# Tuning a minibinder against a YhcH/YjgK/YiaL family protein

A lysine stood out on one strand of the target, a YhcH/YjgK/YiaL family protein from an Anaerolineales bacterium. It offered a binder both a positive charge and a backbone available for hydrogen bonding. All structures and binding effects described here came from computation, not measurement.

Target sequence: MIIDRIENASLYYEVHTKFKLAFGYIESIDTATIPAGKYEIDGTAMYALVQEYNTKLKEQGRWEAHRRFIDLQYMVQGTEGMGYSNIHHLQQGEYDASKDFLPLFGEGDQVALKSGSFVLLLPEDAHMPGMAIGEPAPIKKVVIKIAVE

Starting binder, 64 residues: RNRRFVEVDEEFVFETLRNGGSVEDVLKLVQELKEQGLGDPEVLEEAIRMLQRMIEEEERRRRQ

Structure prediction before any mutation:
């Protein structure tokens, strides 16, 4: 898991062949005004999910991981609590290949993702998104799905 | 070609709900996109029906 401010994105361009394109997409759009929805970046290999929702209480959180895609999640507005653990430190459920979704069970750590920050989630990065820091509050984020291959 | 329409598909709906979106918030969003002519109207109608069923199920559970 890599968490940093978007201004530091260039430090990570060489970590994966597609990261420069992914960060470049975030810089190319007006994140404040882009409507929520799905946007193609590079065929099926890279696309964006622009999401708006209210954060929820931790008791409602779910652990997940992805095998086929890396997530680059950029926080446009608000603050989201995100759980983190390595998948090998949790009990793994049954992988759903049709949704690229690995459910997990157990406990981990929590980090706060603030407006202007991003997180990179690789296949071994189990995460619990959407958590409130204090009271539930609205957020907007851009999730870029980057094919592992 | 210029892409003027936002895509909304099953993945977007499920990911938003899993990440913490309320069913009511997502329904409002999908209805607004449909009114603006953004996205595939058949996919948006299916999403609306699914979200409406989820609201009805939540209401039944709360009445028990």
């Amino acid at each position: 898991m890599i968490i940093d401010r978007i201004e530091n994105a260039s430090l990570y361009y060489e970590v994966h062949t597609k990261f420069k394109l992914a960060f470049g997409y975030i810089e190319s759009i007006d994140t404040a005004t882009i409507p929520a929805g799905k946007y193609e970046i590079d065929g099926t290999a890279m696309y964006a999910l622009v999401q708006e929702y209210n954060t929820k209480l931790k008791e409602q959180g779910r652990w997940e991981a992805h095998r086929r895609f890396i997530d680059l999640q950029y926080m446009v507005q608000g603050t989201e609590g995100m759980g983190y653990s390595n998948i090998h430190h949790l009990q793994q459920g049954e992988y759903d290949a049709s949704k690229d979704f690995l459910p997990l069970f157990g406990e981990g750590d929590q980090v706060a993702l603030k407006s202007g920050s991003f997180v990179l989630l690789l296949p071994e990065d189990a995460h619990m998104p959407g958590m409130a820091i204090g009271e539930p509050a609205p957020i907007k984020k851009v999730v870029i799905k980057i094919a592992v291959e | 070609r210029n892409r003027r329409f936002v895509e909304v598909d099953e993945e977007f709906v499920f990911e938003t709900l899993r990440n913490g979106g309320s069913v009511e918030d997502v329904l409002k969003l999908v209805q607004e996109l449909k009114e603006q002519g953004l996205g595939d109207p058949e996919v948006l109608e299916e999403a609306i029906r699914m979200l409406q069923r989820m609201i009805e199920e939540e209401e039944r559970r709360r009445r028990q």

Initially, the binder's opening loop ran along target P35 to E40, and binder D9 and E11 formed salt bridges with that lysine, K38. The binder's first helix crossed target L49 and Q51, while its second rested on A36. Each mutant was made from, and compared with, the best design so far, called the baseline.

## 1. V6P and E32R

Binder V6, in the opening loop, lay against target P35, G37 and Y39, while E32 in the second helix had no lasting partner. Predicted affinity rose, and this mutant became the baseline.

P6 kept the valine's contacts, R32 formed a salt bridge with target E52, and binder D25 gained contacts with target Y53 and N54. Proline may have stiffened the loop and the charge reversal may have drawn the helix closer, but their contributions could not be separated.

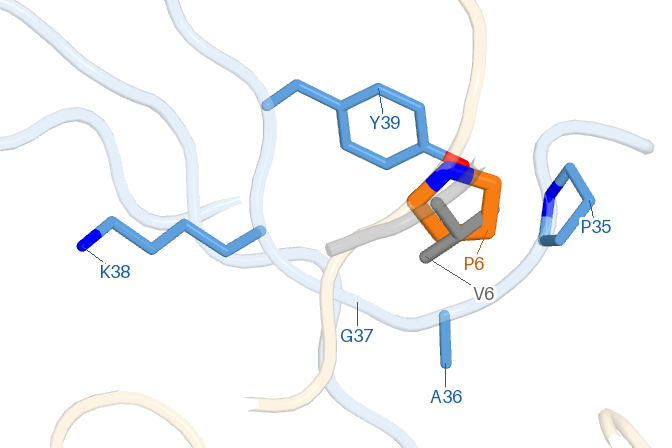
V6P beside target P35 to Y39, with the old side chain in gray, the new one in orange and target residues in blue. Here and below, any dashes link polar atoms that lie close in one sampled model; the description keeps to bonds found in a majority of the models.

## 2. G20P and D25I

Binder G20, between the helices, made a backbone hydrogen bond to target K56. D25, in the second helix, touched target Y53 and hydrogen-bonded to N54. The mutant was expected to be a far weaker binder.

It could not be placed reliably on the target. Proline may have strained the turn, and isoleucine's side chain could not supply aspartate's hydrogen bonds.

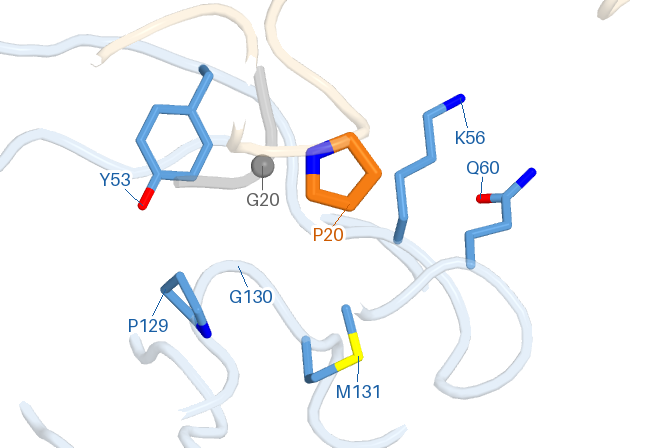
G20P near target Y53, K56 and P129.

## 3. F12L and D25N

Binder F12, in the first helix, covered target A36, G37 and L49, while D25 held Y53 and N54. Predicted affinity fell steeply.

No dependable bound structure emerged. Leucine perhaps covered the patch less well than a flat ring, while asparagine removed a charge beside N54; either could have mattered.

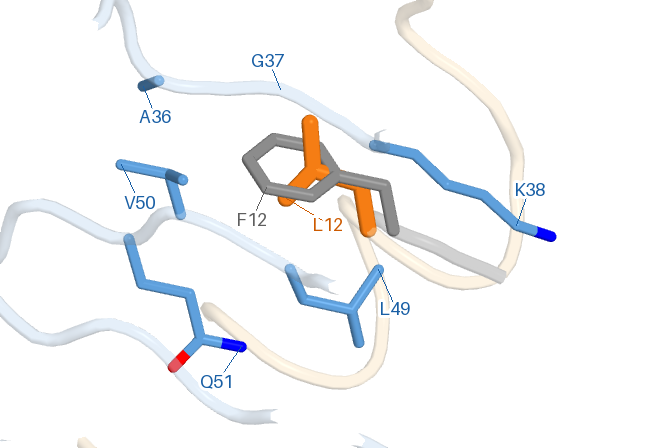
F12L among target A36, G37, K38 and L49.

## 4. D9E and R32E

Binder D9, in the opening loop, paired with target K38, and binder R32 with target E52. A large fall in predicted affinity followed these changes.

The binding geometry was uncertain. Glutamate at 32 would have faced a like charge, a plausible penalty, although the longer acid at 9 might also have fitted poorly.

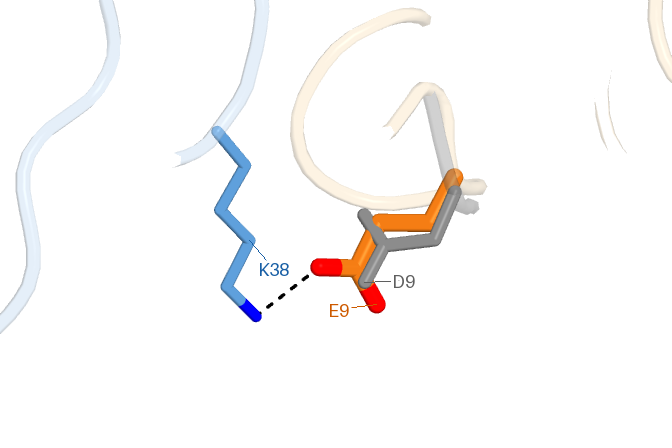
D9E next to target K38.

## 5. E7K and D9E

Both loop residues engaged target K38, E7 backbone to backbone and D9 through a salt bridge. This mutant was expected to be a weaker binder.

Its contacts could not be assigned with confidence. Lysine at 7 may have repelled K38, or lengthening residue 9 may have misplaced its charge.

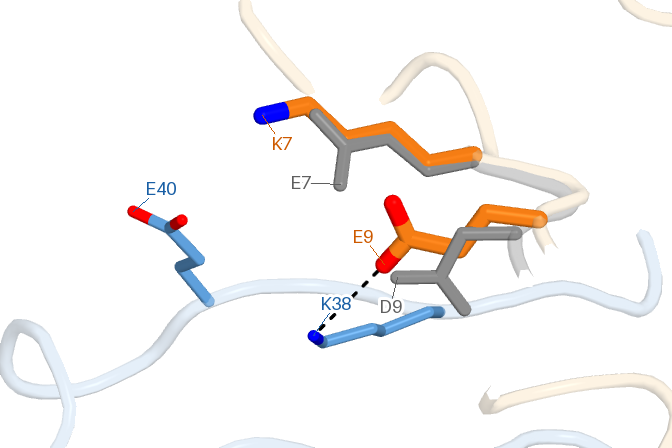
E7K and D9E with target K38 and E40.

## 6. F12L and L38Q

Binder F12 sat over target A36, G37 and L49, and binder L38, in the loop after the second helix, leaned on target P35. Predicted affinity fell.

No trustworthy arrangement was found. Both changes reduced nonpolar surface, suggesting poorer packing, but F12L again had a companion and could not be blamed alone.

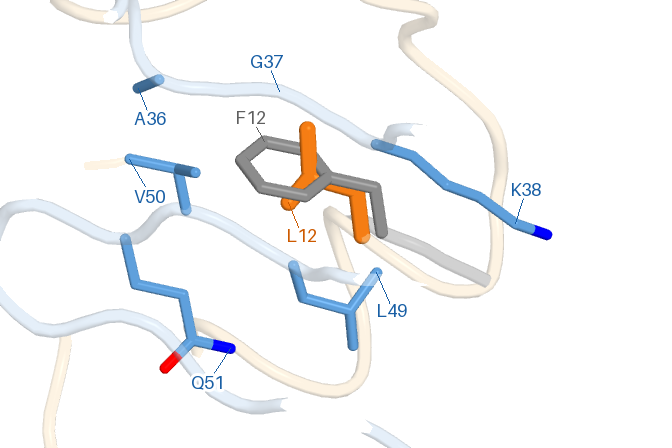
F12L facing target G37, L49, V50 and Q51.

## 7. R1E

R1, at the binder's amino terminus, made no persistent contact with the target. Predicted affinity stayed about level, and the change was not kept.

E1 found no partner either, so this position was probably too remote for its charge to matter.

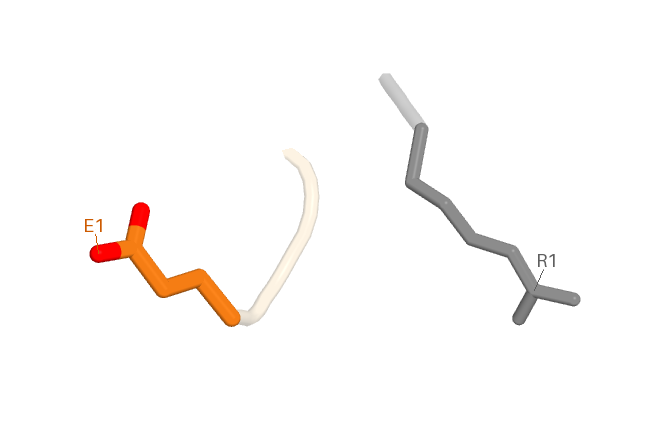
R1E, with the old binder overlaid on the new pose and no target residue near enough to draw.

## 8. L29K and L38N

Binder L29, in the second helix, touched target A36, and binder L38 touched P35. The resulting design was expected to be a weaker binder.

Its position on the target was unresolved. Alanine and proline side chains offer nothing to a charge or an amide, so either replacement may have sacrificed nonpolar contact without compensation.

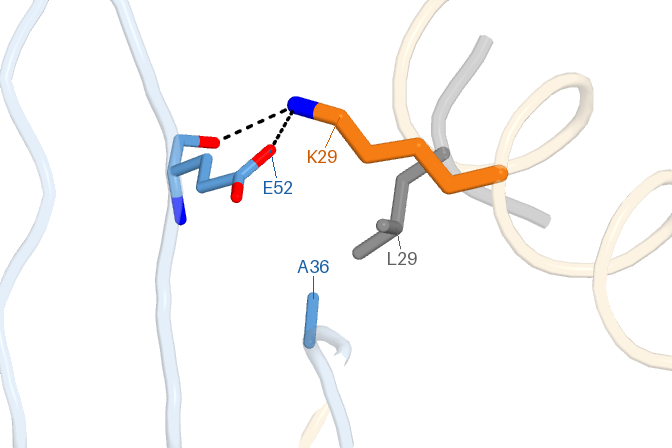
L29K near target A36 and E52.

## 9. E7T and G21A

Binder E7 paired its backbone with that of target K38, while G21, between the helices, only grazed target Y53 and K56. Predicted affinity rose sharply, and both changes joined P6 and R32 in the baseline.

T7 preserved the pairing and added a hydrogen bond to the K38 backbone, and A21 settled against Y53. Threonine's preference for extended backbones and alanine's added methyl group could each have helped.

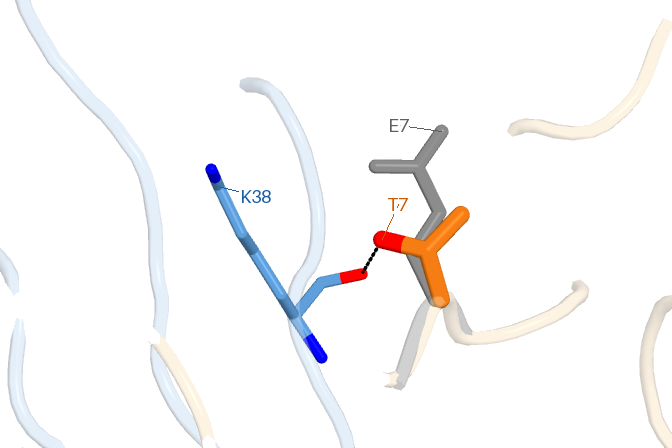
E7T alongside target K38.

## 10. L29T

Binder L29 still rested on target A36. With threonine there, the mutant was expected to be a stronger binder, and it became the baseline.

T29 touched the same alanine, so the contacts did not explain the gain. A shorter side chain that retained a methyl group may simply have fitted better.

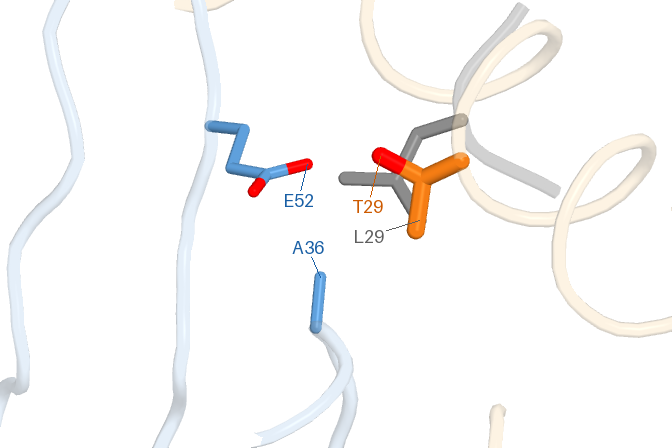
L29T beside target A36 and E52.

## 11. E15Q

Binder E15, in the first helix, lay against target L49. Predicted affinity barely moved, and the baseline stood.

Q15 kept that contact, suggesting that it needed no charge. Elsewhere, binder F14 met target K99 and F101, and binder E11 lost its salt bridge to K38. Binder R18 lost a hydrogen bond to the K99 backbone and approached the like-charged target R62. These shifts may have cancelled out.

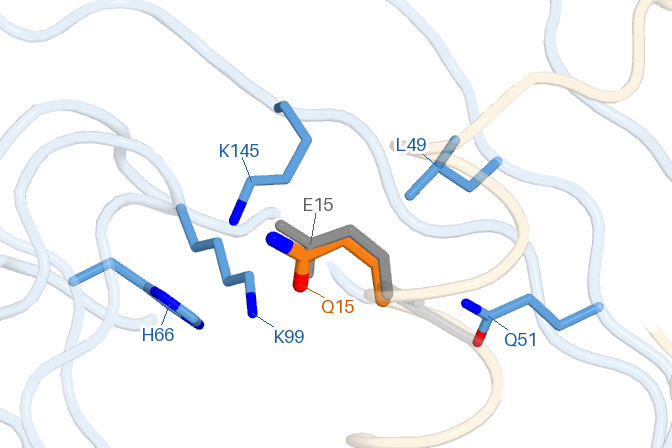
E15Q with target L49, Q51, H66 and K145.

## 12. D25N

Binder D25 touched target Y53 and hydrogen-bonded to both the backbone and side chain of N54. Predicted affinity fell with this single change.

N25 retained the Y53 contact and the bond to the backbone but lost the one to N54's side chain. A carboxylate, which accepts hydrogen bonds at either oxygen, probably suited this spot better than an amide.

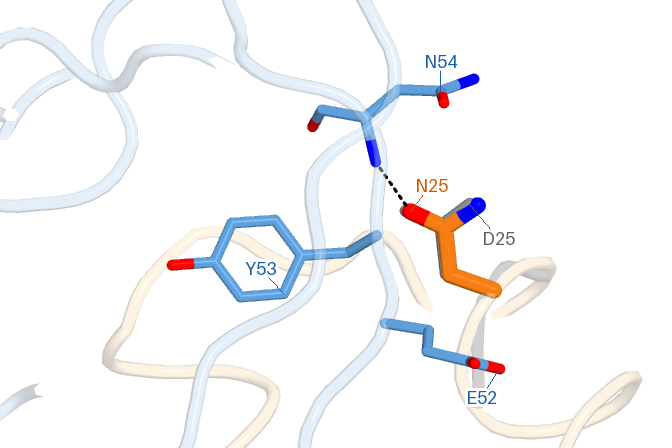
D25N beside target E52, Y53 and N54.

## 13. D25V and T29R

On the binder's second helix, D25 engaged target Y53 and N54, and T29 met A36. The mutant was expected to be a much weaker binder.

No reliable complex was obtained. Valine's side chain could not hydrogen-bond to N54, and arginine may have been too bulky beside A36.

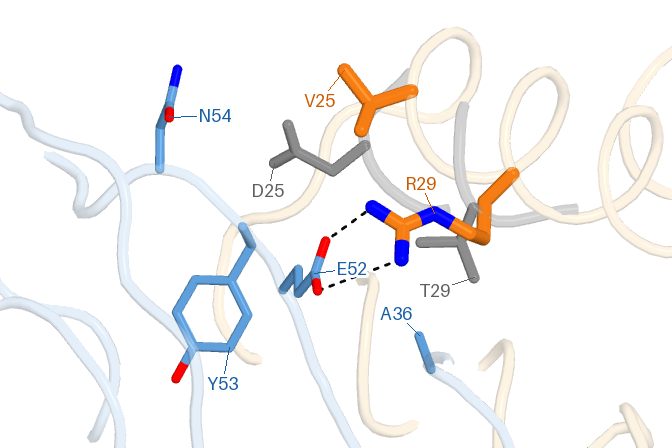
T29R and D25V with target A36, E52, Y53 and N54.

## 14. N19D and V23T

Binder N19, ending the first helix, touched and hydrogen-bonded to target Q51, and its backbone bonded to Y53. V23, in the second helix, had no regular partner. Predicted affinity was essentially unchanged, and neither change was kept.

D19 preserved those contacts but lay near the acidic target E64 and D71, while T23 remained unengaged. The similar shape apparently sufficed despite the like charges.

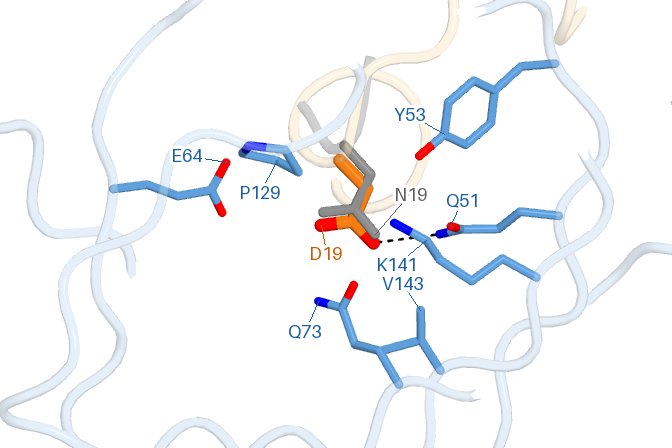
N19D among target Q51, Y53, E64 and K141.

## 15. D25Y

The binder's aspartate at 25, against target Y53 and bonded to N54, gave way to tyrosine. Predicted affinity fell a long way.

Y25 instead lay on target E52 and hydrogen-bonded to its backbone. Binder E15 also came near the like-charged target E64, and binder R18 lost its bond to K99. The ring probably could not fit the aspartate's place, and its new contacts seemed a poor substitute.

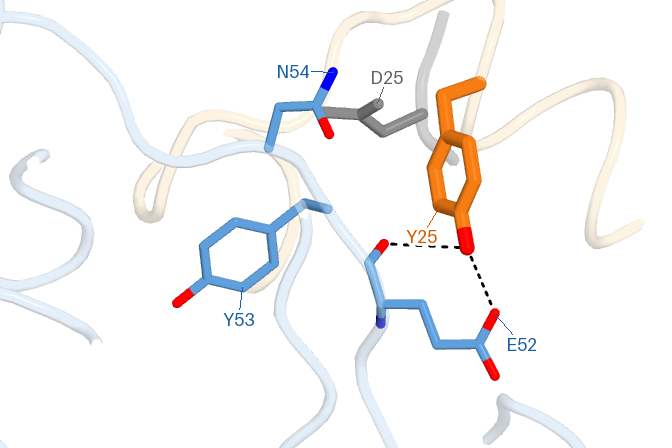
D25Y with target E52, Y53 and N54.

## 16. N19D and L38K

Binder N19 bonded to target Q51 and Y53, and binder L38 covered target P35. This pair was expected to make a weaker binder.

D19 kept its partners and added a backbone hydrogen bond with target G130, though it sat near E64. The new lysine still touched P35. Since N19D had been tolerated in mutant 14, a charge against the nonpolar proline was the likelier cause, though it was not tested alone.

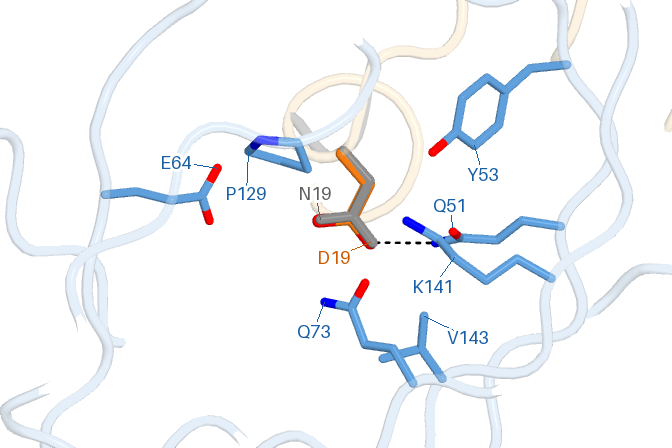
N19D near target Q51, Y53, E64 and P129.

## 17. R18Q

Binder R18, in the first helix, leaned on target F101 and hydrogen-bonded to the K99 backbone. Predicted affinity held steady, leaving the baseline in place.

Q18 kept the F101 contact without the hydrogen bond, and binder F14 came against K99 and F101. Either that bond was worth little or the added packing made up for it.

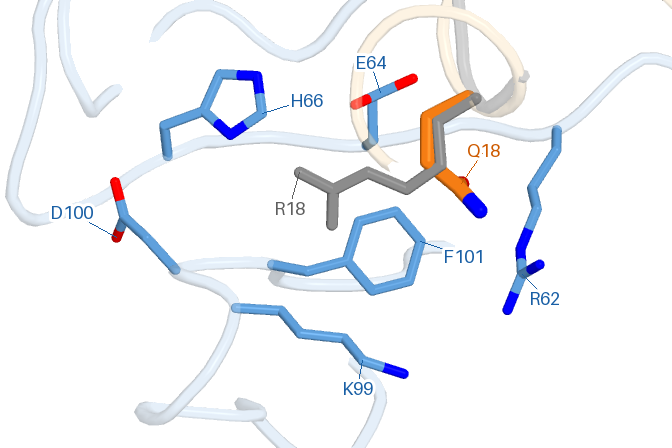
R18Q beside target K99, D100 and F101.

## 18. P6V and N19D

Binder P6 spanned target P35, A36, G37 and Y39, while N19 engaged Q51 and Y53. The mutant was expected to bind about as well as the baseline, which was retained.

V6 touched only G37 and Y39, and D19 kept its partners, again bonding to G130 and nearing E64. Binder T7 traded its extra hydrogen bond for packing against K38, and D25 lost its bond to N54's side chain. Gains may have offset losses, or those bonds mattered less than mutants 9 and 12 had suggested.

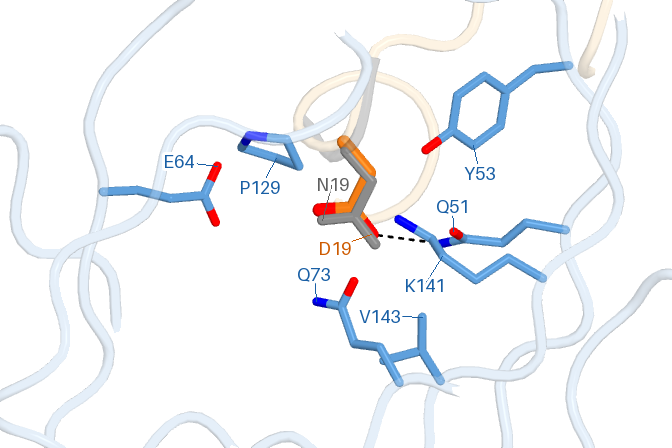
N19D with target Q51, Y53, E64 and Q73.

## 19. P6Q and F12Y

Binder P6 lay along target P35, A36, G37 and Y39, and F12 covered G37, K38 and L49. Predicted affinity fell.

Q6 merely brushed K38, and binder T7 lost its extra hydrogen bond, although binder F5 reached Y39. Y12 kept the ring's contacts, added V50 and Q51, and hydrogen-bonded to the V50 backbone. Lost loop packing may have outweighed these additions, or burying the hydroxyl may have carried its own cost.

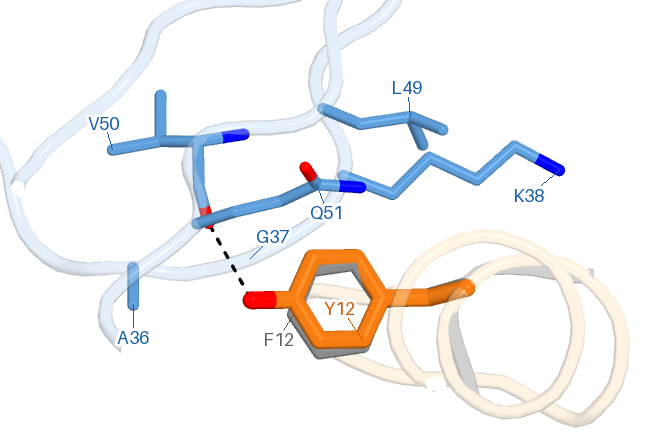
F12Y among target G37, K38, L49, V50 and Q51.

## The final design

Mutant 10 was the best overall. It carried V6P, E7T, G21A, L29T and E32R, and was expected to be a far stronger binder than the starting design, with a confidently predicted interface.

Final sequence: RNRRFPTVDEEFVFETLRNGASVEDVLKTVQRLKEQGLGDPEVLEEAIRMLQRMIEEEERRRRQ

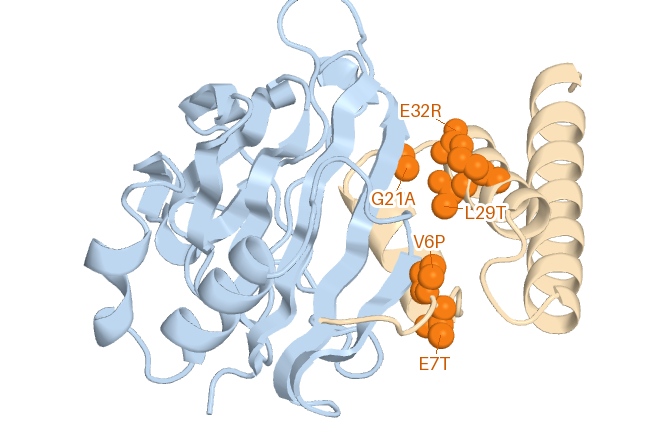
The whole final complex, with the target in pale blue, the binder in pale orange and side chains that differ from the start as orange spheres.

## What this target wants from a binder

Along target P35 to Y39, the predictions favored a closely fitted loop, with proline or valine at binder position 6 and threonine at 7. The best design also kept acids at 9 and 11 around target K38, phenylalanine at 12 over G37 and L49, and leucine at 38 against P35, though none of these was tested alone.

Along target Q51 to N54, the clearest preference was for aspartate at binder position 25, where even asparagine lowered predicted affinity. Threonine was preferred to leucine at 29, facing A36. Alanine at 21 against Y53 and arginine at 32 opposite E52 each belonged to a favorable pair, while T16 and N19 supplied hydrogen bonds to Q51.

Binder positions 1, 15, 18, 19 and 23 showed some tolerance. The predictions argued against replacing D25 and, less directly because the changes came in pairs, against glutamine at 6, lysine at 7, a longer acid at 9, replacing F12, proline at 20, long basic side chains at 29, an acid at 32, and polar or charged residues at 38.